# Editing a minibinder against a Chloroflexota HIT domain protein

The target was a HIT domain-containing protein from Chloroflexota, possibly just one domain of it. The site combined largely hydrophobic strand residues with loops rich in arginine and histidine.

Target sequence: MISGKVEANFVYQSDEVVAFLSEEQPNPYKVVVAPRKHIETIYDLDDQLAACIFQATVHVARAIRRASNCPGLSLVQANGHAAQQRVRHFHLHLLPRFPHDTALGRVFLRWEGCPAERSELERLAADLHAQLSHQSHSC

Starting 64-residue minibinder: SRREKRRLIKEIRELAEKLKKAGNTEYAPGLDYDEYDEDELEDVIESLKFALIIVQANQQAKQQ

Computed backbone of the complex, before any changes:
Amino acid sequence: MISGKVEANFVYQSDEVVAFLSEEQPNPYKVVVAPRKHIETIYDLDDQLAACIFQATVHVARAIRRASNCPGLSLVQANGHAAQQRVRHFHLHLLPRFPHDTALGRVFLRWEGCPAERSELERLAADLHAQLSHQSHSC
Amino acid sequence: SRREKRRLIKEIRELAEKLKKAGNTEYAPGLDYDEYDEDELEDVIESLKFALIIVQANQQAKQQ
Repeated sequence: MISGKVEANFVYQSDEVVAFLSEEQPNPYKVVVAPRKHIETIYDLDDQLAACIFQATVHVARAIRRASNCPGLSLVQANGHAAQQRVRHFHLHLLPRFPHDTALGRVFLRWEGCPAERSELERLAADLHAQLSHQSHSC
Repeated sequence: SRREKRRLIKEIRELAEKLKKAGNTEYAPGLDYDEYDEDELEDVIESLKFALIIVQANQQAKQQ
């Protein structure tokens, strides 16, 4: 196993925003939405970038719902050490939720699960791409 | 453990080198990782992996 290699599974990209599957999947189809620009916290977002991020979030959320048939979705974003922000780049977790799951706590606490297999991440990404292709987002 | 910490520090240095090679100017590698505990080292790794994902996305945009 080659330590230190990172390959992302992007599911959405625009001029200002990217979305990709997180390496760990507490529930399948968990996605991270982030700006391309290095913005550390919500306090540094301008209104235009904030709107772009949330528009992307809505598109991705719809794709997740269709792909996973999840009955719920949690959006999680942390700003600052006290909120347990560990990565100093603004990012929004889109976490599919199912009754009785424990997935929400794993976003904030260090989860000691294994990274998902690359082939599984590629399959999840393909499913989300298919859902995003069917959305009426062209203007 | 001491062996696990050395493995984590090696991974940090490999990831940092990838960022430097890709022209990331916002990362400055730490010199005192021997004083970090394993949780702190894991946080550094997570941050470096995130930075590489962003760099990868931005490089793909330039190729289009």

The binder's second helix made most of the starting contacts, running from target R110 and R86 past F20 to F10 and R36. All structures and outcomes here were computed, with each edit's effect taken from a comparison of predicted interfaces, and none was measured. Each round edited the parent sequence, meaning the best design so far, and was judged against it.

## Round 1: F50→Y and N58→A

With F50→Y and N58→A, predicted affinity sank far below the parent's. In the second helix, F50 had filled a pocket of target F20, V32, A34, V87, H89 and H91, while N58 hydrogen-bonded to target R36. The variant had no reliable docking position, so neither edit could be singled out.

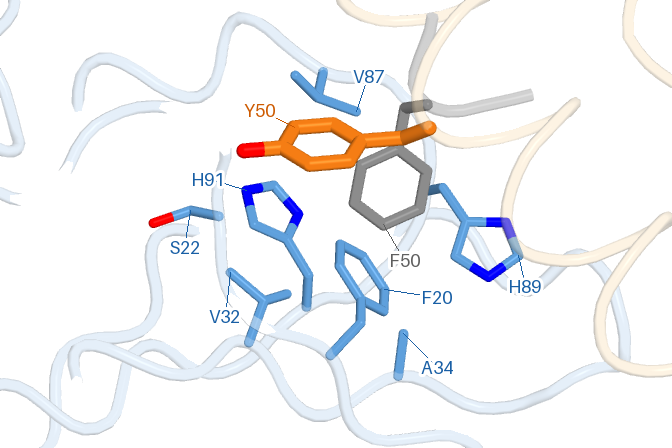
F50→Y at the target pocket around F20, V32 and H91, with the old side chain gray, the new one orange and target residues blue. Only one of the repeated predictions is pictured each time, with dashes for its possible hydrogen bonds; the description keeps to bonds found in a majority of the models.

## Round 2: E26→D

For E26→D, the prediction was essentially unaltered binding. Loop residue E26 had hydrogen-bonded to target H38, which the shorter aspartate only grazed. That bond apparently mattered little, and E26 stayed.

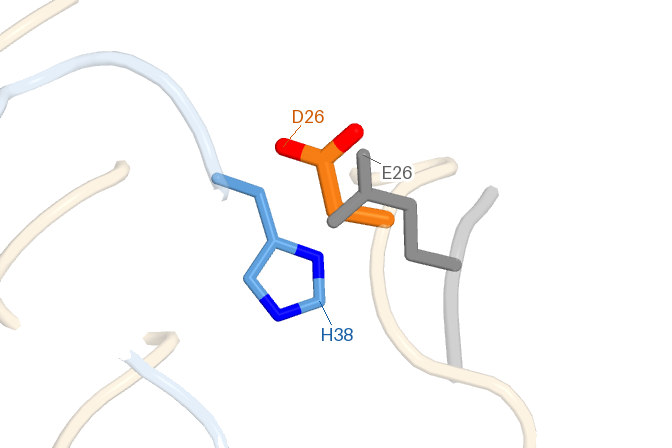
E26→D beside target H38.

## Round 3: E14→H and F50→L

On this prediction, E14→H with F50→L would make binding much weaker. E14, in the first helix, had merely brushed target G4, whereas F50 occupied the pocket. Losing the aromatic ring seemed the likelier cause, but the variant could not be placed with confidence and the edits were not separated.

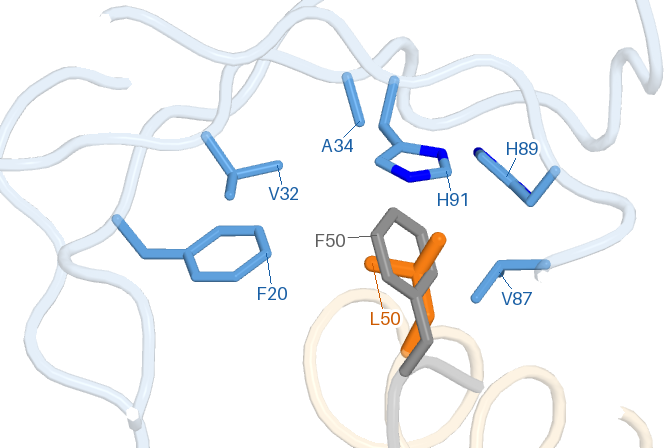
F50→L among target F20, V32, A34, V87, H89 and H91.

## Round 4: S47→Y and I53→V

The computed outcome of S47→Y with I53→V was no real change in binding. Tyrosine gave up serine's hydrogen bond to the backbone of target R86, and valine kept target A8, F10 and F20 but lost V6. A new hydrogen bond from binder Y27 to target H89 may have compensated. Neither edit was kept.

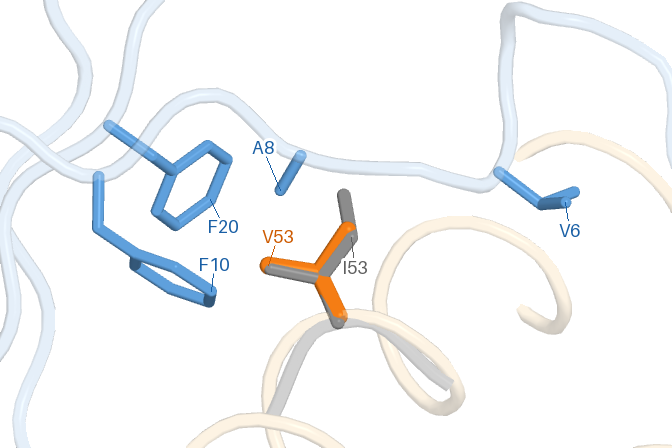
I53→V with target V6, A8, F10 and F20.

## Round 5: Y36→M and Q56→I

Y36→M with Q56→I helped predicted binding, and both entered the parent sequence. Loop position 36 had no lasting target contact in either form, while helix position 56 rested against target F10 in both. Isoleucine plausibly suited that aromatic ring better than a polar amide did, though a contribution from methionine could not be excluded.

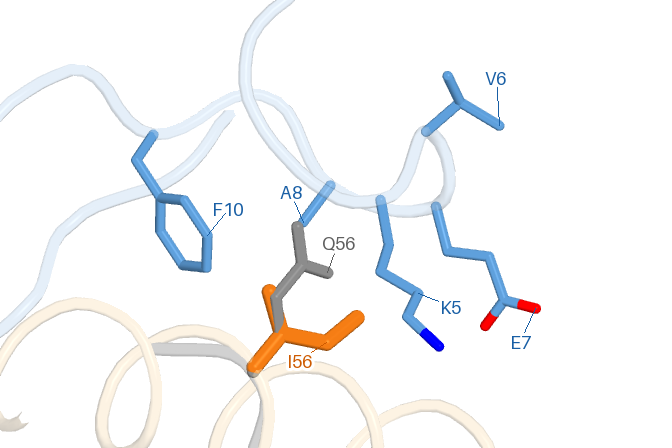
Q56→I near target V6, A8 and F10.

## Round 6: I56→Y and A57→V

The I56→Y, A57→V variant's predicted affinity fell far below the parent's. Both original residues had touched target F10, and A57's backbone hydrogen-bonded to target R36. Larger side chains may have crowded this close approach, but no trustworthy complex emerged to show it.

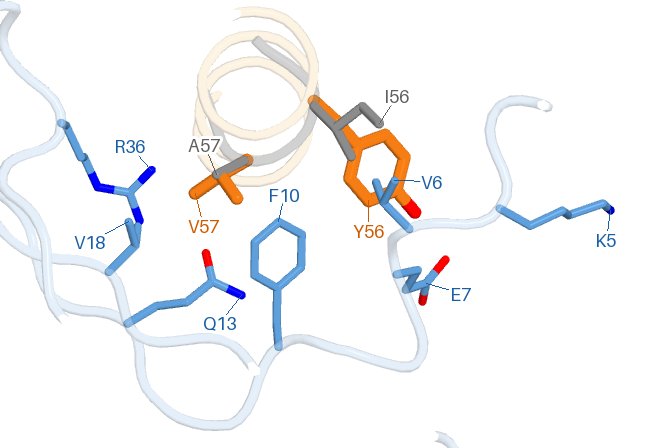
I56→Y and A57→V near target F10, Q13, V18 and R36.

## Round 7: A61→K

Modelling A61→K gave improved binding, and the lysine was carried forward. Near the end of the second helix, alanine had hardly reached target R36. Lysine lay against both R36 and target D15 and hydrogen-bonded to D15's backbone. The added reach apparently outweighed placing a positive charge near the arginine.

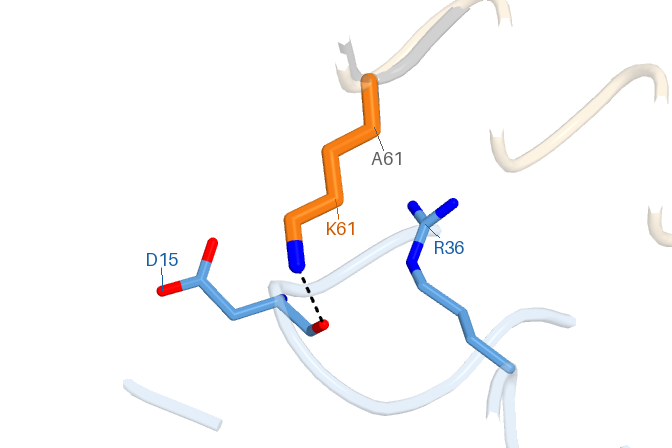
A61→K with target D15 and R36.

## Round 8: F50→Y

By prediction, F50→Y alone would make binding much weaker. The tyrosine left target A34, V87 and H89 and met S22 and H93. The binder shifted, and its D39 lost a salt bridge to target R110. Since only a hydroxyl had been added, the pocket probably lacked room or a suitable partner for it. This edit could by itself have explained round 1.

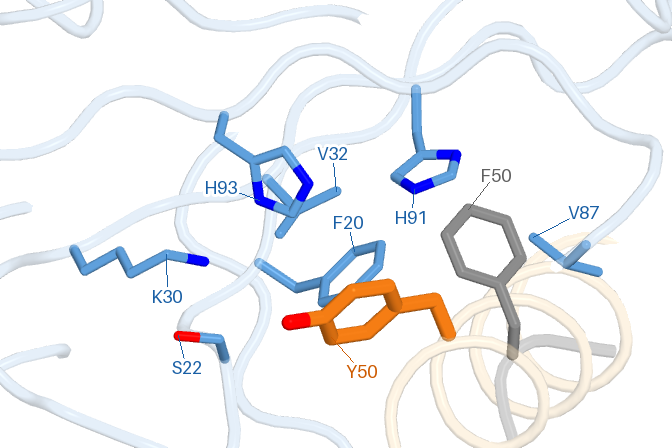
F50→Y among target F20, S22, V32, H91 and H93.

## Round 9: E42→Q

E42→Q produced no real change in computed binding. Early in the second helix, glutamine kept glutamate's contact with target R110 but lost the salt bridge. That charge pair seemed dispensable, perhaps because binder D39 and D43 lay by the same arginine. The parent kept E42.

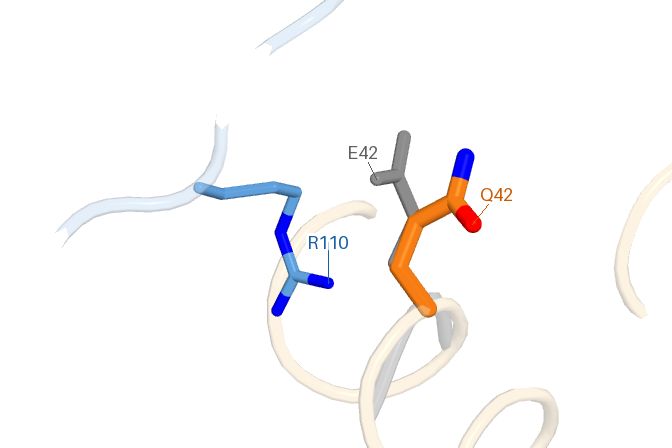
E42→Q beside target R110.

## Round 10: L52→I and K61→A

Together, L52→I and K61→A neither helped nor hurt predicted binding, and were not adopted. Isoleucine met target V6 as leucine had, while alanine gave up the contacts with target D15. Given round 7, a loss might have been expected. Isoleucine may have offset it, but the contacts did not show how.

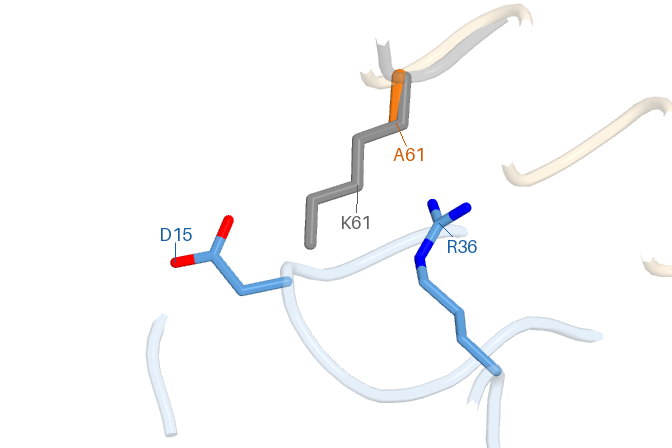
K61→A with target D15 and R36.

## Round 11: K18→M and N58→D

With K18→M and N58→D, predicted affinity stayed about level. In the first helix, methionine reached target I2 and K5, where lysine had held no consistent contact in this parent. Aspartate turned the hydrogen bond with target R36 into a salt bridge. The extra contacts brought no net benefit, and the parent sequence stood.

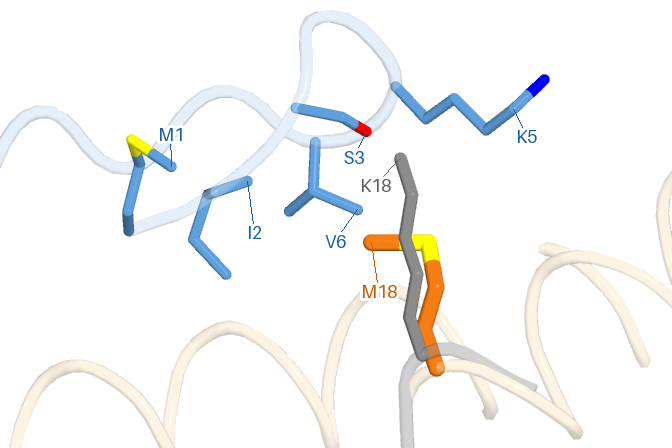
K18→M near target M1, I2 and K5.

## Round 12: Y27→H and S47→T

The prediction for Y27→H with S47→T was improved binding, and both joined the parent sequence. Loop residue Y27 had not engaged the target consistently here, but histidine settled against target H38 and H89 and hydrogen-bonded to H89. S47 had only skimmed target R86 and V87, whereas threonine contacted R88 and hydrogen-bonded to its backbone. Binder E46 lost its salt bridge to R86. Either edit, or both, could have supplied the gain.

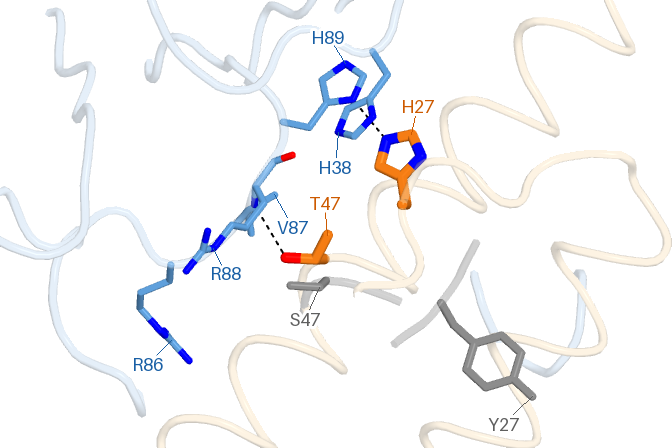
S47→T and Y27→H with target H38, R86, V87, R88 and H89.

## Round 13: T47→M

On this prediction, T47→M would make binding weaker, so threonine stayed. Methionine, which has no hydroxyl, lost the hydrogen bond to target R88, and binder H27 lost its bond to target H89 as well. The E46 salt bridge returned without making up the difference. T47 thus seemed to help position the binder's loop too.

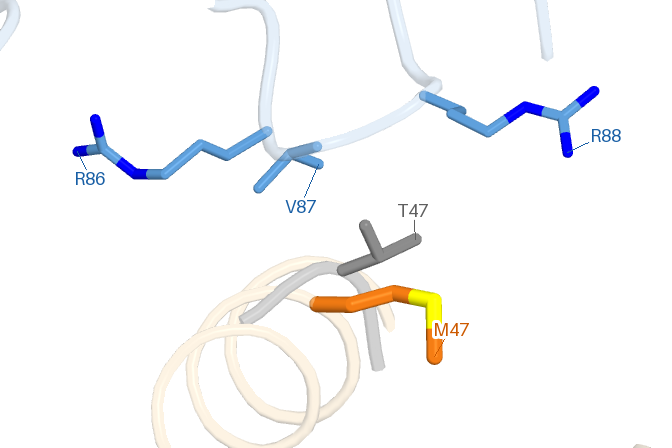
T47→M beside target R86, V87 and R88.

## Round 14: D43→E and F50→V

The computed outcome of D43→E with F50→V was a large loss of binding. Glutamate failed to keep D43's salt bridges to target R86 and R110, and valine retained only target F20 from the pocket. The binder moved, breaking the H27 and T47 hydrogen bonds. An underfilled pocket was a plausible cause, although D43→E was never tested alone.

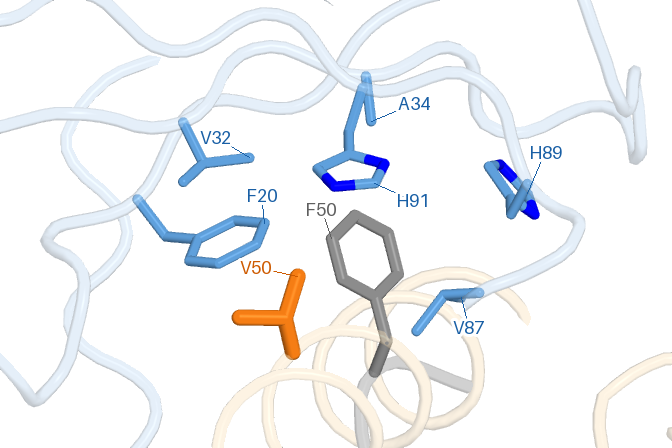
F50→V among target F20, V32, A34, V87, H89 and H91.

## Round 15: T47→G and Q59→M

T47→G with Q59→M hurt predicted binding. Neither residue at helix position 59 stayed in touch with the target. Glycine lost the contact with target R88, and binder H27 again let go of target H89. The resemblance to round 13 pointed to the missing threonine, and glycine may also have loosened the helix.

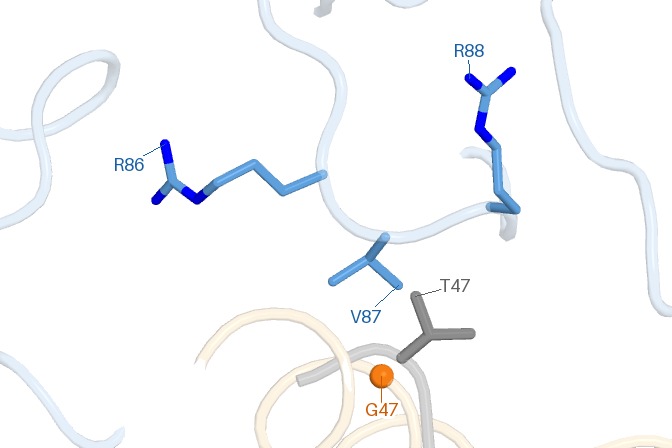
T47→G beside target R86, V87 and R88.

## Round 16: E46→Q and A57→E

Predicted affinity for E46→Q with A57→E dropped far below the parent's. Position 46 only grazed target R86 and V87 either way. E57 still touched target F10 but lost the backbone hydrogen bond to R36, and binder I56 and Q60 came away from F10. As in round 6, a larger residue at 57 may have pried the helix off, though neither round isolated it.

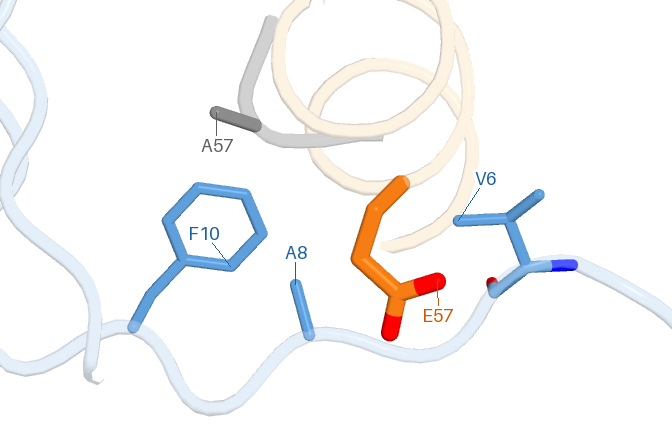
A57→E near target V6, A8 and F10, with the old binder laid onto the new pose.

## Round 17: D39→E and K61→V

Modelling D39→E with K61→V gave impaired binding. At the start of the second helix, glutamate preserved the salt bridge to target R110. Valine lost target D15 and scarcely met R36, making position 61 the more likely source of the loss.

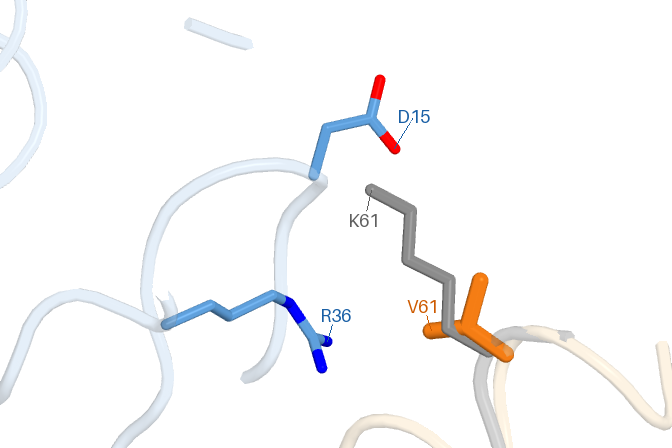
K61→V with target D15 and R36.

## Round 18: D39→E

By prediction, D39→E alone would leave binding about the same, and D39 stayed. Both acids paired with target R110, whose flexible side chain presumably accommodated either length. This pointed further to K61→V as the cause in round 17.

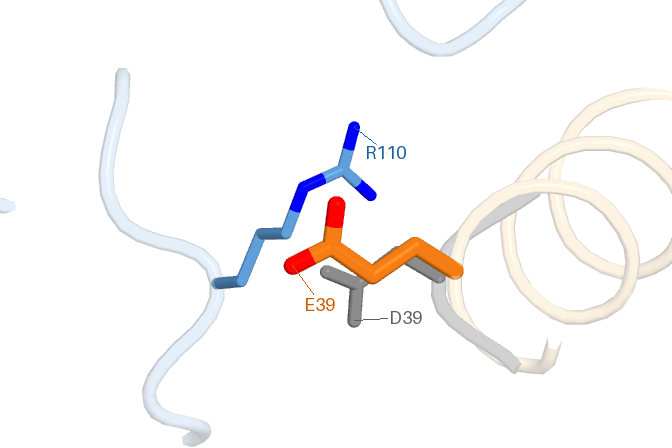
D39→E beside target R110.

## The final design and what the target wants

The best design came from round 12 and carried Y27→H, Y36→M, S47→T, Q56→I and A61→K. Its interface was modelled with confidence, and its predicted binding was far better than the starting design's.

Final sequence: SRREKRRLIKEIRELAEKLKKAGNTEHAPGLDYDEMDEDELEDVIETLKFALIIVIANQQKKQQ

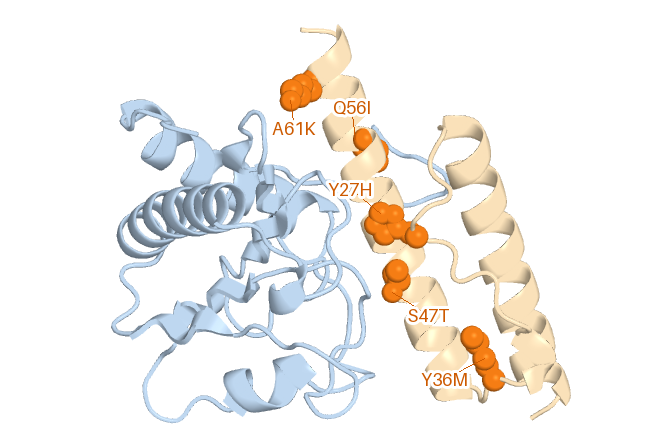
The final complex, with the target pale blue, the binder pale orange and side chains that differ from the start as orange spheres.

The predictions favored a helix anchored by phenylalanine at binder position 50, in the pocket around target F20, V32 and H91. Beside it, aliphatic residues at binder 52, 53, 54 and 56 covered target V6, F10, F20 and H89, with small alanine at 57 close to F10.

Around that core, they favored threonine at binder 47 for the target R88 backbone, alongside histidine at 27 for target H89. Lysine at 61 reached target D15, though its benefit was less certain after round 10. Acids at binder 39 and 43 paired with target R110 and R86, and 39 accepted either length. Positions 26 and 42 appeared more forgiving.

The clearest edits to avoid, on these predictions, were tyrosine at binder 50 and methionine at 47. Evidence from paired edits also argued against smaller aliphatic residues at 50, glycine at 47, valine at 61 and anything larger than alanine at 57.